# Redesigning a minibinder against a NarL/FixJ family response regulator

The target is a DNA-binding response regulator of the NarL/FixJ family from Hymenobacteraceae, possibly a single domain of it.

Target sequence: MQLSIAQIIGKQIAVLDVDGLKVYEKLQESYKPHEKIVLSFEGLRHVTSAFLNAALGRFLLSTPQPEEAKSAIELNGIDNRAILNKVNEIYKLALDPKAREIRENARNQELGIHE

Starting binder, 94 residues: SRRSEADRREIRRLRRRARRRMREIRRALRAEERRAASSSSSSEAEERIEAYARILSEIDDLLVDLRFSERDRARRAYREIERLINLLYRLLRQ

Computed backbone of the complex, before any changes:
């Protein structure tokens, strides 16, 4: 399945976190384990960490198996090293074991499960 | 060392300050985009929105760079971030 960021947000400027949430919602709707999603950056002129975190970061942290979720998403159309670096930082943080522990503790506290 | 720790604390303070300013500016940009959309925007509004987006993207690049920079690079990046933040404030007030 192919998703275009520019089409999802209706513009070529991927700067605001609220626009990242639109991409996040589309990823949630489309994600199935073991099925590929191609997420296209084609046509974007500007991309920020705030946008990427609200889209990709939030999506990976919302899944129980972020390594599988990352593997299901193929990124296409990144022609700028700065964008690639920001994406890699998002992946690094989302897959960090310490970040996983924080997420699990927050989930347990929300459900009333305490250590 | 204590000198290295002091540098890291200063960089963290600068990053926090920049991030707070960025949030304020992003909210103002969102408001500007909403106004432009509802008024059948002009080419001037579109150019202003593009300039805001470009400058925010540049500050974002510098904030990533600042996290991993040695002291002299970090100070140069911080000065540029402050310059760009002040430019955005001037543009948003017009």
């Amino acid at each position: 399945m192919q998703l275009s960021i520019a089409q999802i947000i209706g513009k070529q400027i991927a700067v605001l976190d609220v626009d990242g949430l639109k991409v996040y919602e589309k990823l949630q709707e489309s994600y199935k384990p073991h099925e590929k999603i191609v997420l296209s950056f084609e046509g974007l002129r500007h991309v920020t960490s705030a946008f990427l975190n609200a889209a990709l970061g939030r999506f990976l942290l919302s899944t129980p198996q972020p390594e599988e979720a990352k593997s299901a998403i193929e990124l296409n159309g990144i022609d700028n090293r700065a964008i690639l670096n920001k994406v890699n930082e998002i992946y690094k943080l989302a897959l960090d074991p310490k970040a996983r522990e924080i997420r699990e503790n927050a989930r347990n506290q929300e459900l009333g499960i305490h250590e | 060392s204590r000198r290295s720790e002091a540098d890291r604390r200063e960089i963290r303070r600068l990053r926090r300050r920049a991030r707070r300013r960025m949030r304020e500016i992003r909210r103002a940009l969102r408001a500007e985009e909403r106004r432009a959309a509802s008024s059948s925007s002009s080419s001037e509004a579109e150019e202003r929105i593009e300039a805001y987006a470009r400058i925010l993207s540049e500050i974002d690049d510098l904030l990533v760079d600042l996290r991993f920079s040695e002291r002299d690079r970090a100070r140069r990046a911080y000065r540029e971030i402050e310059r760009l933040i002040n430019l955005l404030y001037r543009l948003l007030r017009q």

Structures and binding changes alike are computed predictions, not measurements.

The target's site spans loops and helices. It combines a hydrophobic patch (I13, V15, L16, V18, A50) with polar residues (H46, T48, S49) and charged ones, including K11, R45, K86 and E89. The binder meets it with the first two of its three helices.

## Trial 1: R2P+R26F

R2P+R26F appears to have little effect on predicted binding. In helix 1, position 2 makes no lasting target contact with either side chain. F26 keeps the arginine's packing against target L16 and A50 and adds V15, but the pair brings no net benefit. The starting design remains the running best.

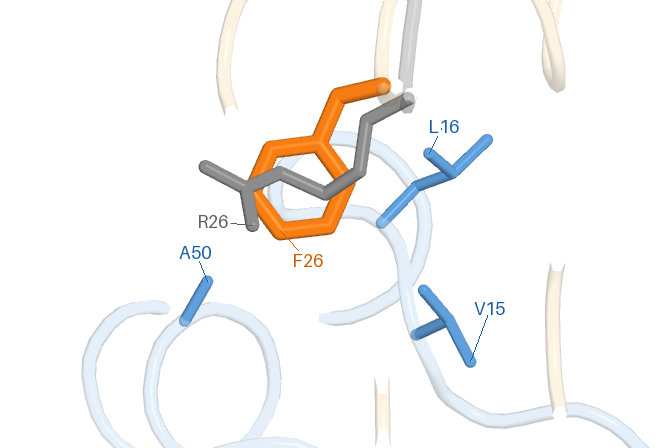
R26F beside target V15, L16 and A50, with the old side chain gray, the new one orange and target residues blue. Throughout, dashed lines are the polar contacts of just the one model drawn; the text goes by what most predictions agree on, which may be fewer bonds.

## Trial 2: I81A

I81A is predicted to make the binder stickier toward the target. Neither residue at this helix 3 position engages the target, although binder A53 takes over from L56 in packing against target V15. The smaller side chain may act indirectly, by letting the helices settle differently. I81A is carried forward.

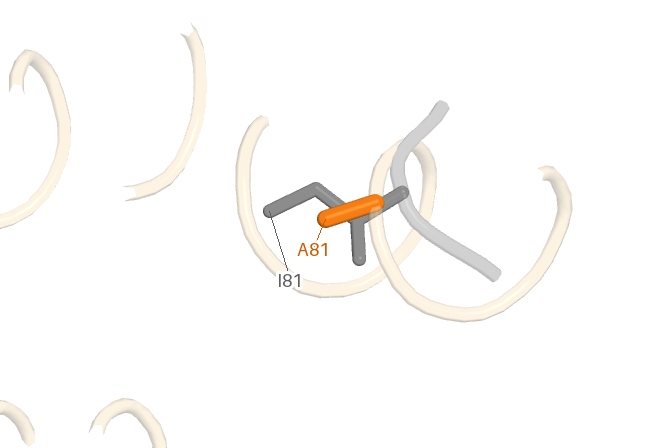
I81A, with no target residue near enough to draw.

## Trial 3: R15A+E50K

The R15A+E50K variant is modelled as a far worse binder than the running best. In helix 1, alanine removes R15's salt bridge to target E89. In helix 2, E50 forms a salt bridge with target R45 and a hydrogen bond with H46, whereas lysine only grazes the like-charged R45. Either lost charge pair could contribute.

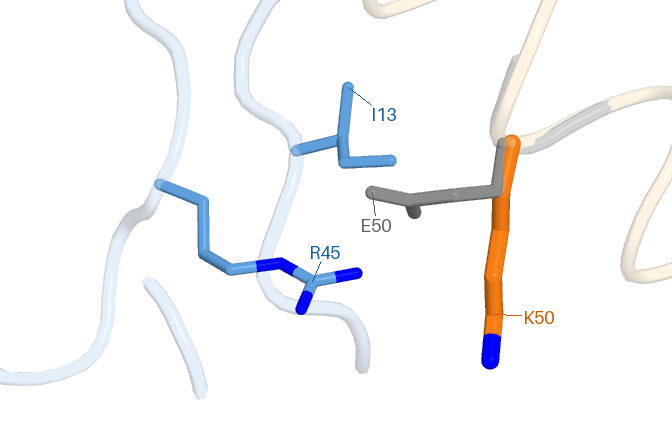
E50K near target I13 and R45, with the old binder laid onto the new pose.

## Trial 4: R54Y+S57K

The R54Y+S57K variant is expected to bind more weakly than the running best. Both positions lie in helix 2. Tyrosine preserves the arginine's packing against target H46. S57 lightly brushes target H46, V47, T48 and K86, while K57 rests against H46. A long, positive side chain may fit poorly so near target K86, though the two changes are not separated.

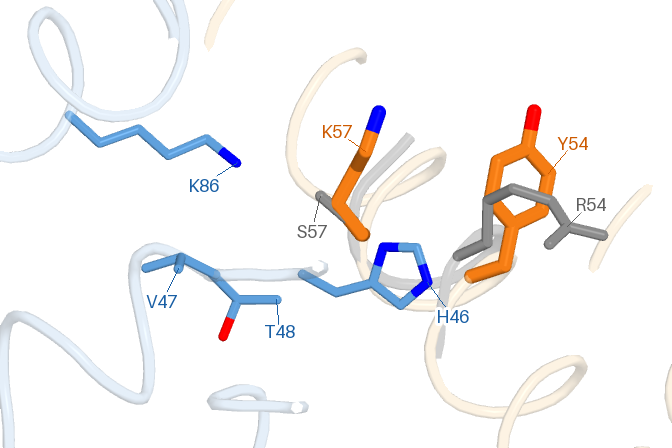
R54Y and S57K with target H46, V47, T48 and K86.

## Trial 5: L29F+A53I

Compared with the running best, the binder carrying L29F+A53I shows a large loss of predicted affinity. Beforehand, L29 in helix 1 lies against target L16, and A53 in helix 2 against I13 and V15. The variant cannot be placed reliably on the target, so its contacts are unknown. One or both larger side chains may overcrowd this hydrophobic patch.

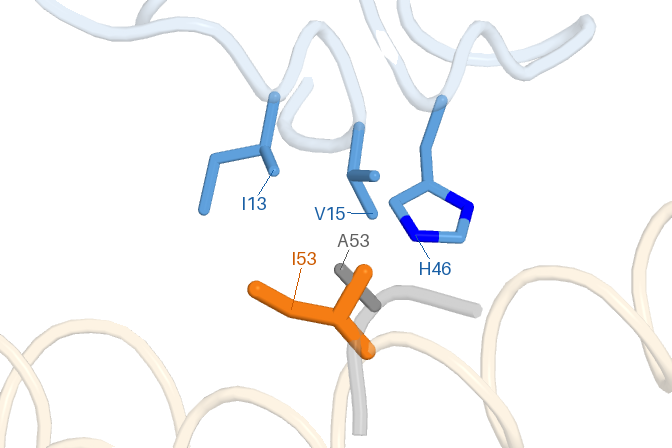
A53I with target I13, V15 and H46.

## Trial 6: R26F

With R26F applied alone, computed binding is reduced. In the running best, R26 packs against target L16 and A50 and also forms a salt bridge with D17. Phenylalanine keeps the packing and reaches target V15, but gives up the bridge, while binder A53 loses its own contact with V15. These losses plausibly outweigh the added hydrophobic contact.

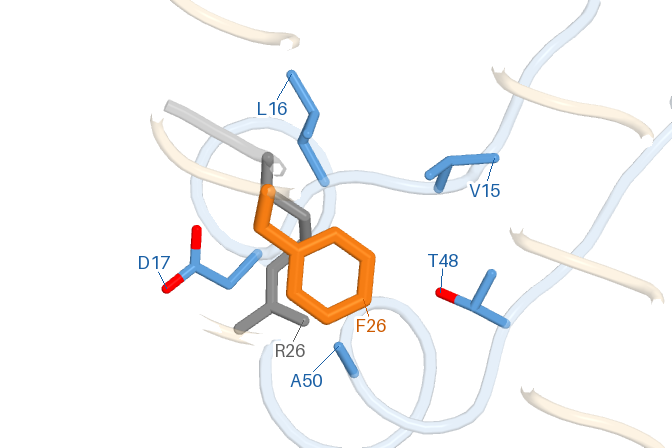
R26F with target V15, L16, D17, T48 and A50.

## Trial 7: R23Q

R23Q appears to impair predicted binding. Neither side chain at this helix 1 position contacts the target consistently, and binder A53 gains packing against target H46. The contacts do not explain the decline.

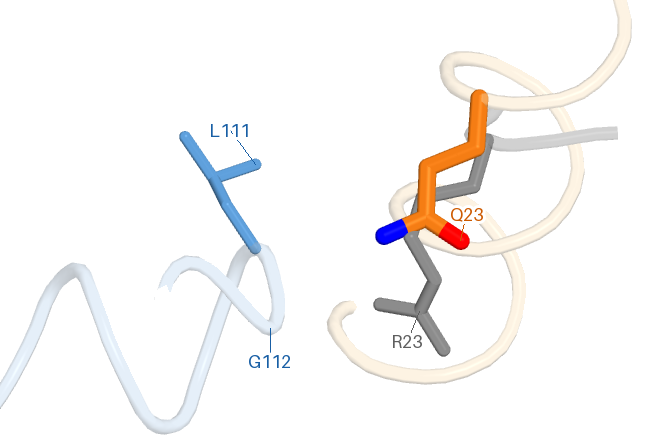
R23Q near target L111 and G112, with the old binder laid onto the new pose.

## Trial 8: S57A+D61T

S57A+D61T renders the binder stickier in the prediction. In helix 2, the glancing contacts of S57 give way to a hydrogen bond from the A57 backbone to target K86. T61 hydrogen-bonds to the same lysine, replacing the aspartate's salt bridge. Together they may seat the lysine better against the helix, but neither can be credited alone. Both are carried forward.

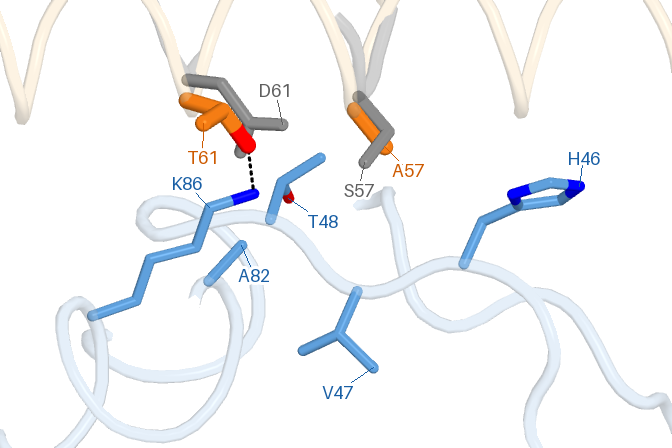
S57A and D61T with target H46, V47, T48, A82 and K86.

## Trial 9: R13A

The R13A variant is predicted to be a worse binder than the running best. This helix 1 position has no stable target contact before or after, so the contacts offer no explanation.

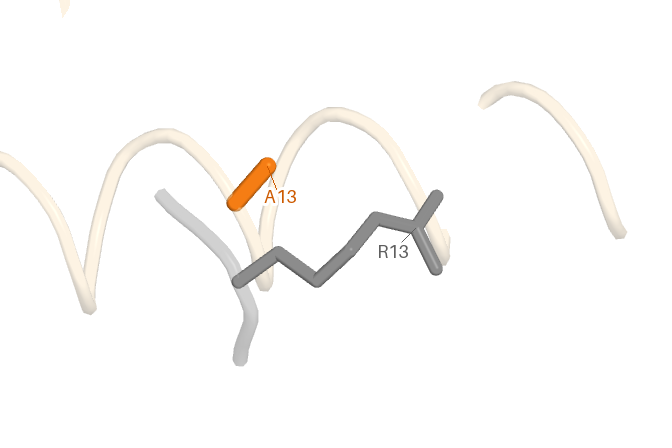
R13A, with no target residue near enough to draw.

## Trial 10: E33D

The E33D variant is expected to show much weaker binding than the running best. E33, in helix 1, forms a salt bridge with target K11 while lying near the like-charged D19. Aspartate keeps the bridge and is no longer close to D19, so the contacts alone do not account for the loss. Being one methylene shorter, it may reach K11 only by straining the fit.

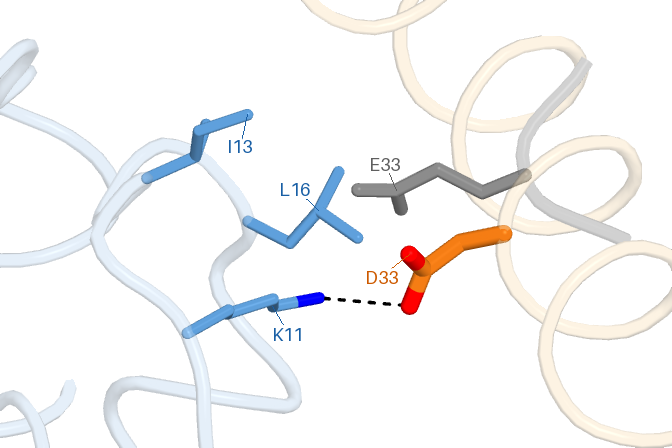
E33D with target K11, I13 and L16.

## Trial 11: L56I+R67L

Compared with the running best, the binder carrying L56I+R67L gains predicted affinity. In helix 2, L56 only skims target V15 and T48, whereas the β-branched I56 packs against V15, as binder R26 now does too. L67 gives up the arginine's packing and salt bridge with target E89, scarcely meeting it. Closer packing around V15 may explain the gain, although neither change is isolated. Both are carried forward.

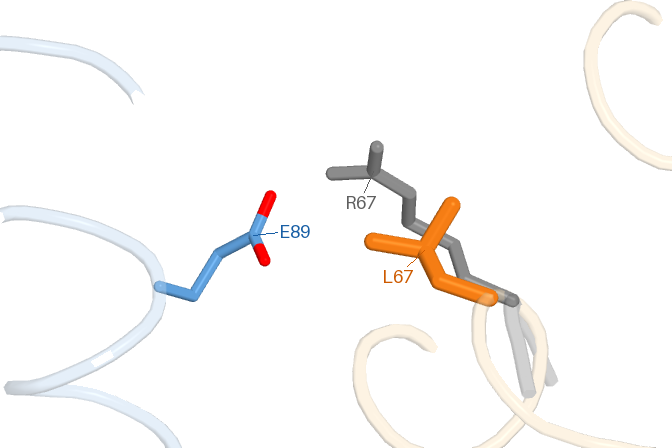
R67L with target E89.

## Trial 12: S39E+N86R

With S39E+N86R applied, modelled binding is roughly maintained. Binder positions 39, in a loop, and 86, in helix 3, make no lasting target contact in either form. Binder L67 gains packing against target E89 without evident benefit, and the running best is unchanged.

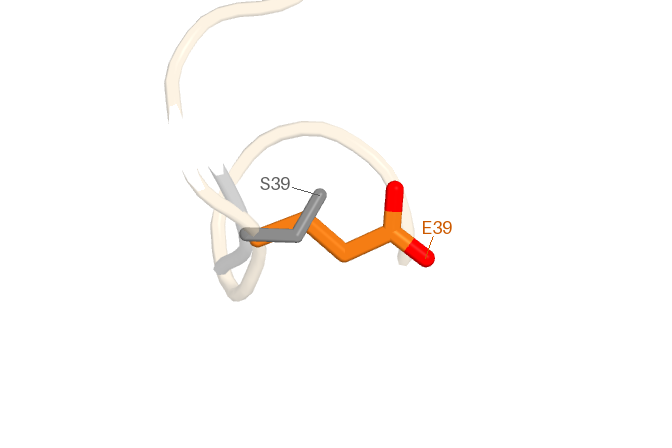
S39E, with no target residue near enough to draw.

## Trial 13: A57M

A57M appears to impair predicted binding severely. A57 offers its backbone to target K86, but the methionine variant has no dependable bound arrangement from which to read contacts. Together with the decline seen with R54Y+S57K, this suggests that position 57 has little room for a long side chain.

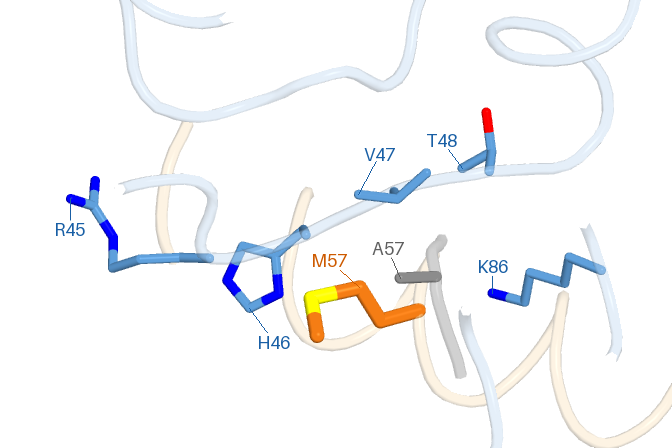
A57M laid onto the earlier design's pose, with target R45, H46, V47, T48 and K86.

## Trial 14: R23Q+R26F

R23Q+R26F is predicted to leave the binder about as sticky as before, and is not kept. Position 23 still has no consistent contact, and F26 covers target V15, L16 and A50 just as R26 does. Each change alone is unfavorable in an earlier background. Here R26 has no bridge to target D17 to lose, which may make phenylalanine tolerable; the tolerance of R23Q is unexplained.

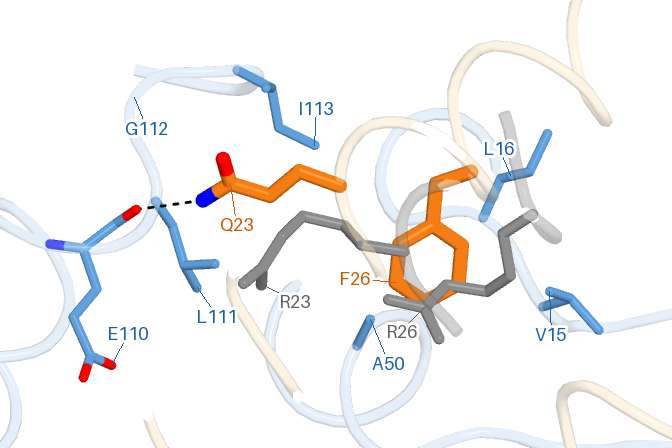
R23Q and R26F with target V15, L16, A50 and E110 through I113.

## Trial 15: A36S+T61N

The A36S+T61N variant is computed to be a worse binder than the running best. Position 36, in helix 1, holds no target contact either way. N61 retains the hydrogen bond to target K86, and binder V64 gains packing there. However, the A57 backbone loses its bond to that lysine, and binder R26 loses target V15. Asparagine may shift the local fit, though A36S could also contribute.

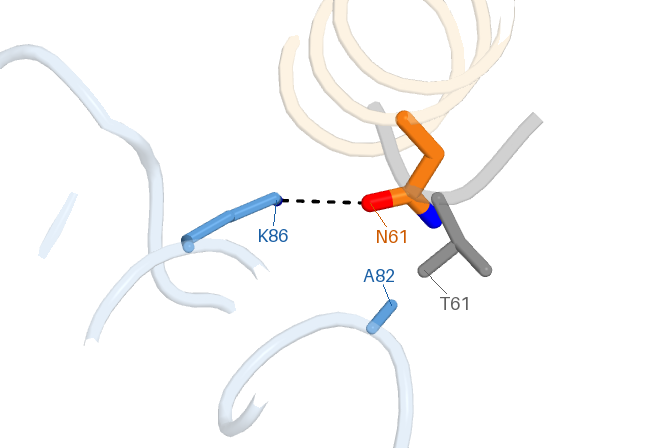
T61N with target A82 and K86.

## Trial 16: E33S+T61S

The E33S+T61S variant is expected to bind more weakly than the running best. S33 loses the salt bridge to target K11, while S61 keeps the hydrogen bond to target K86. Binder R15 gains a bridge to target E89. The missing K11 pairing is a plausible cause, but losing threonine's methyl group may also matter.

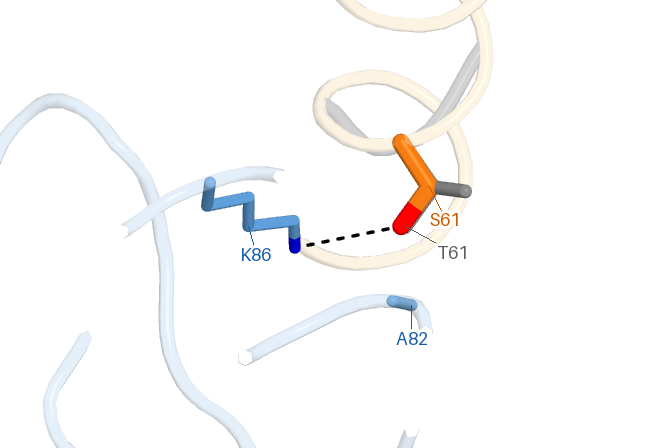
T61S with target A82 and K86.

## The resulting design

The overall best comes from trial 11 and carries L56I+S57A+D61T+R67L+I81A. Its interface is modelled with confidence, and its predicted binding is far better than the starting design's.

Final sequence: SRRSEADRREIRRLRRRARRRMREIRRALRAEERRAASSSSSSEAEERIEAYARIIAEIDTLLVDLLFSERDRARRAYREAERLINLLYRLLRQ

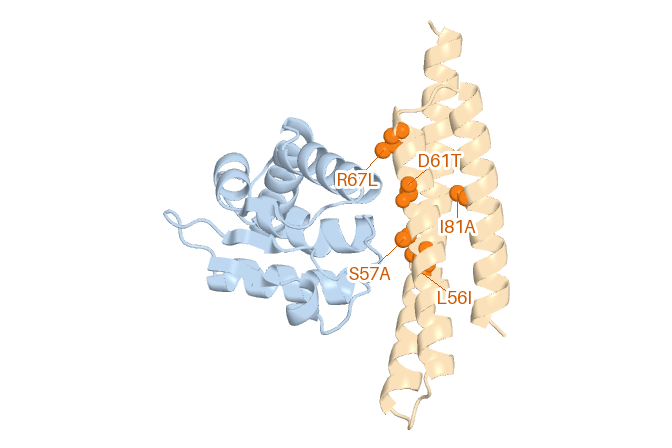
The final complex, with the target pale blue, the binder pale orange and side chains that differ from the start as orange spheres.

## What the target wants from a binder

The predictions favor close packing over the target's hydrophobic patch, supplied by binder L29, A53 and I56 and the long side chains of R26 and R30. They favor glutamates at binder positions 33 and 50, paired with target K11 and R45, with binder R54 resting against target H46. Target K86 is best met by a small A57, a hydrogen-bonding T61 and an acidic D60, which also bonds to target S49. A salt bridge from position 67 appears dispensable.

The predictions disfavor shortening E33 or placing a long side chain at 57. On the less certain evidence of paired changes, they also disfavor a positive charge at 50, added bulk at 29 and 53 together, and asparagine or serine at 61. Positions without target contacts still deserve care: alanine is favored at 81, but not in place of binder R13.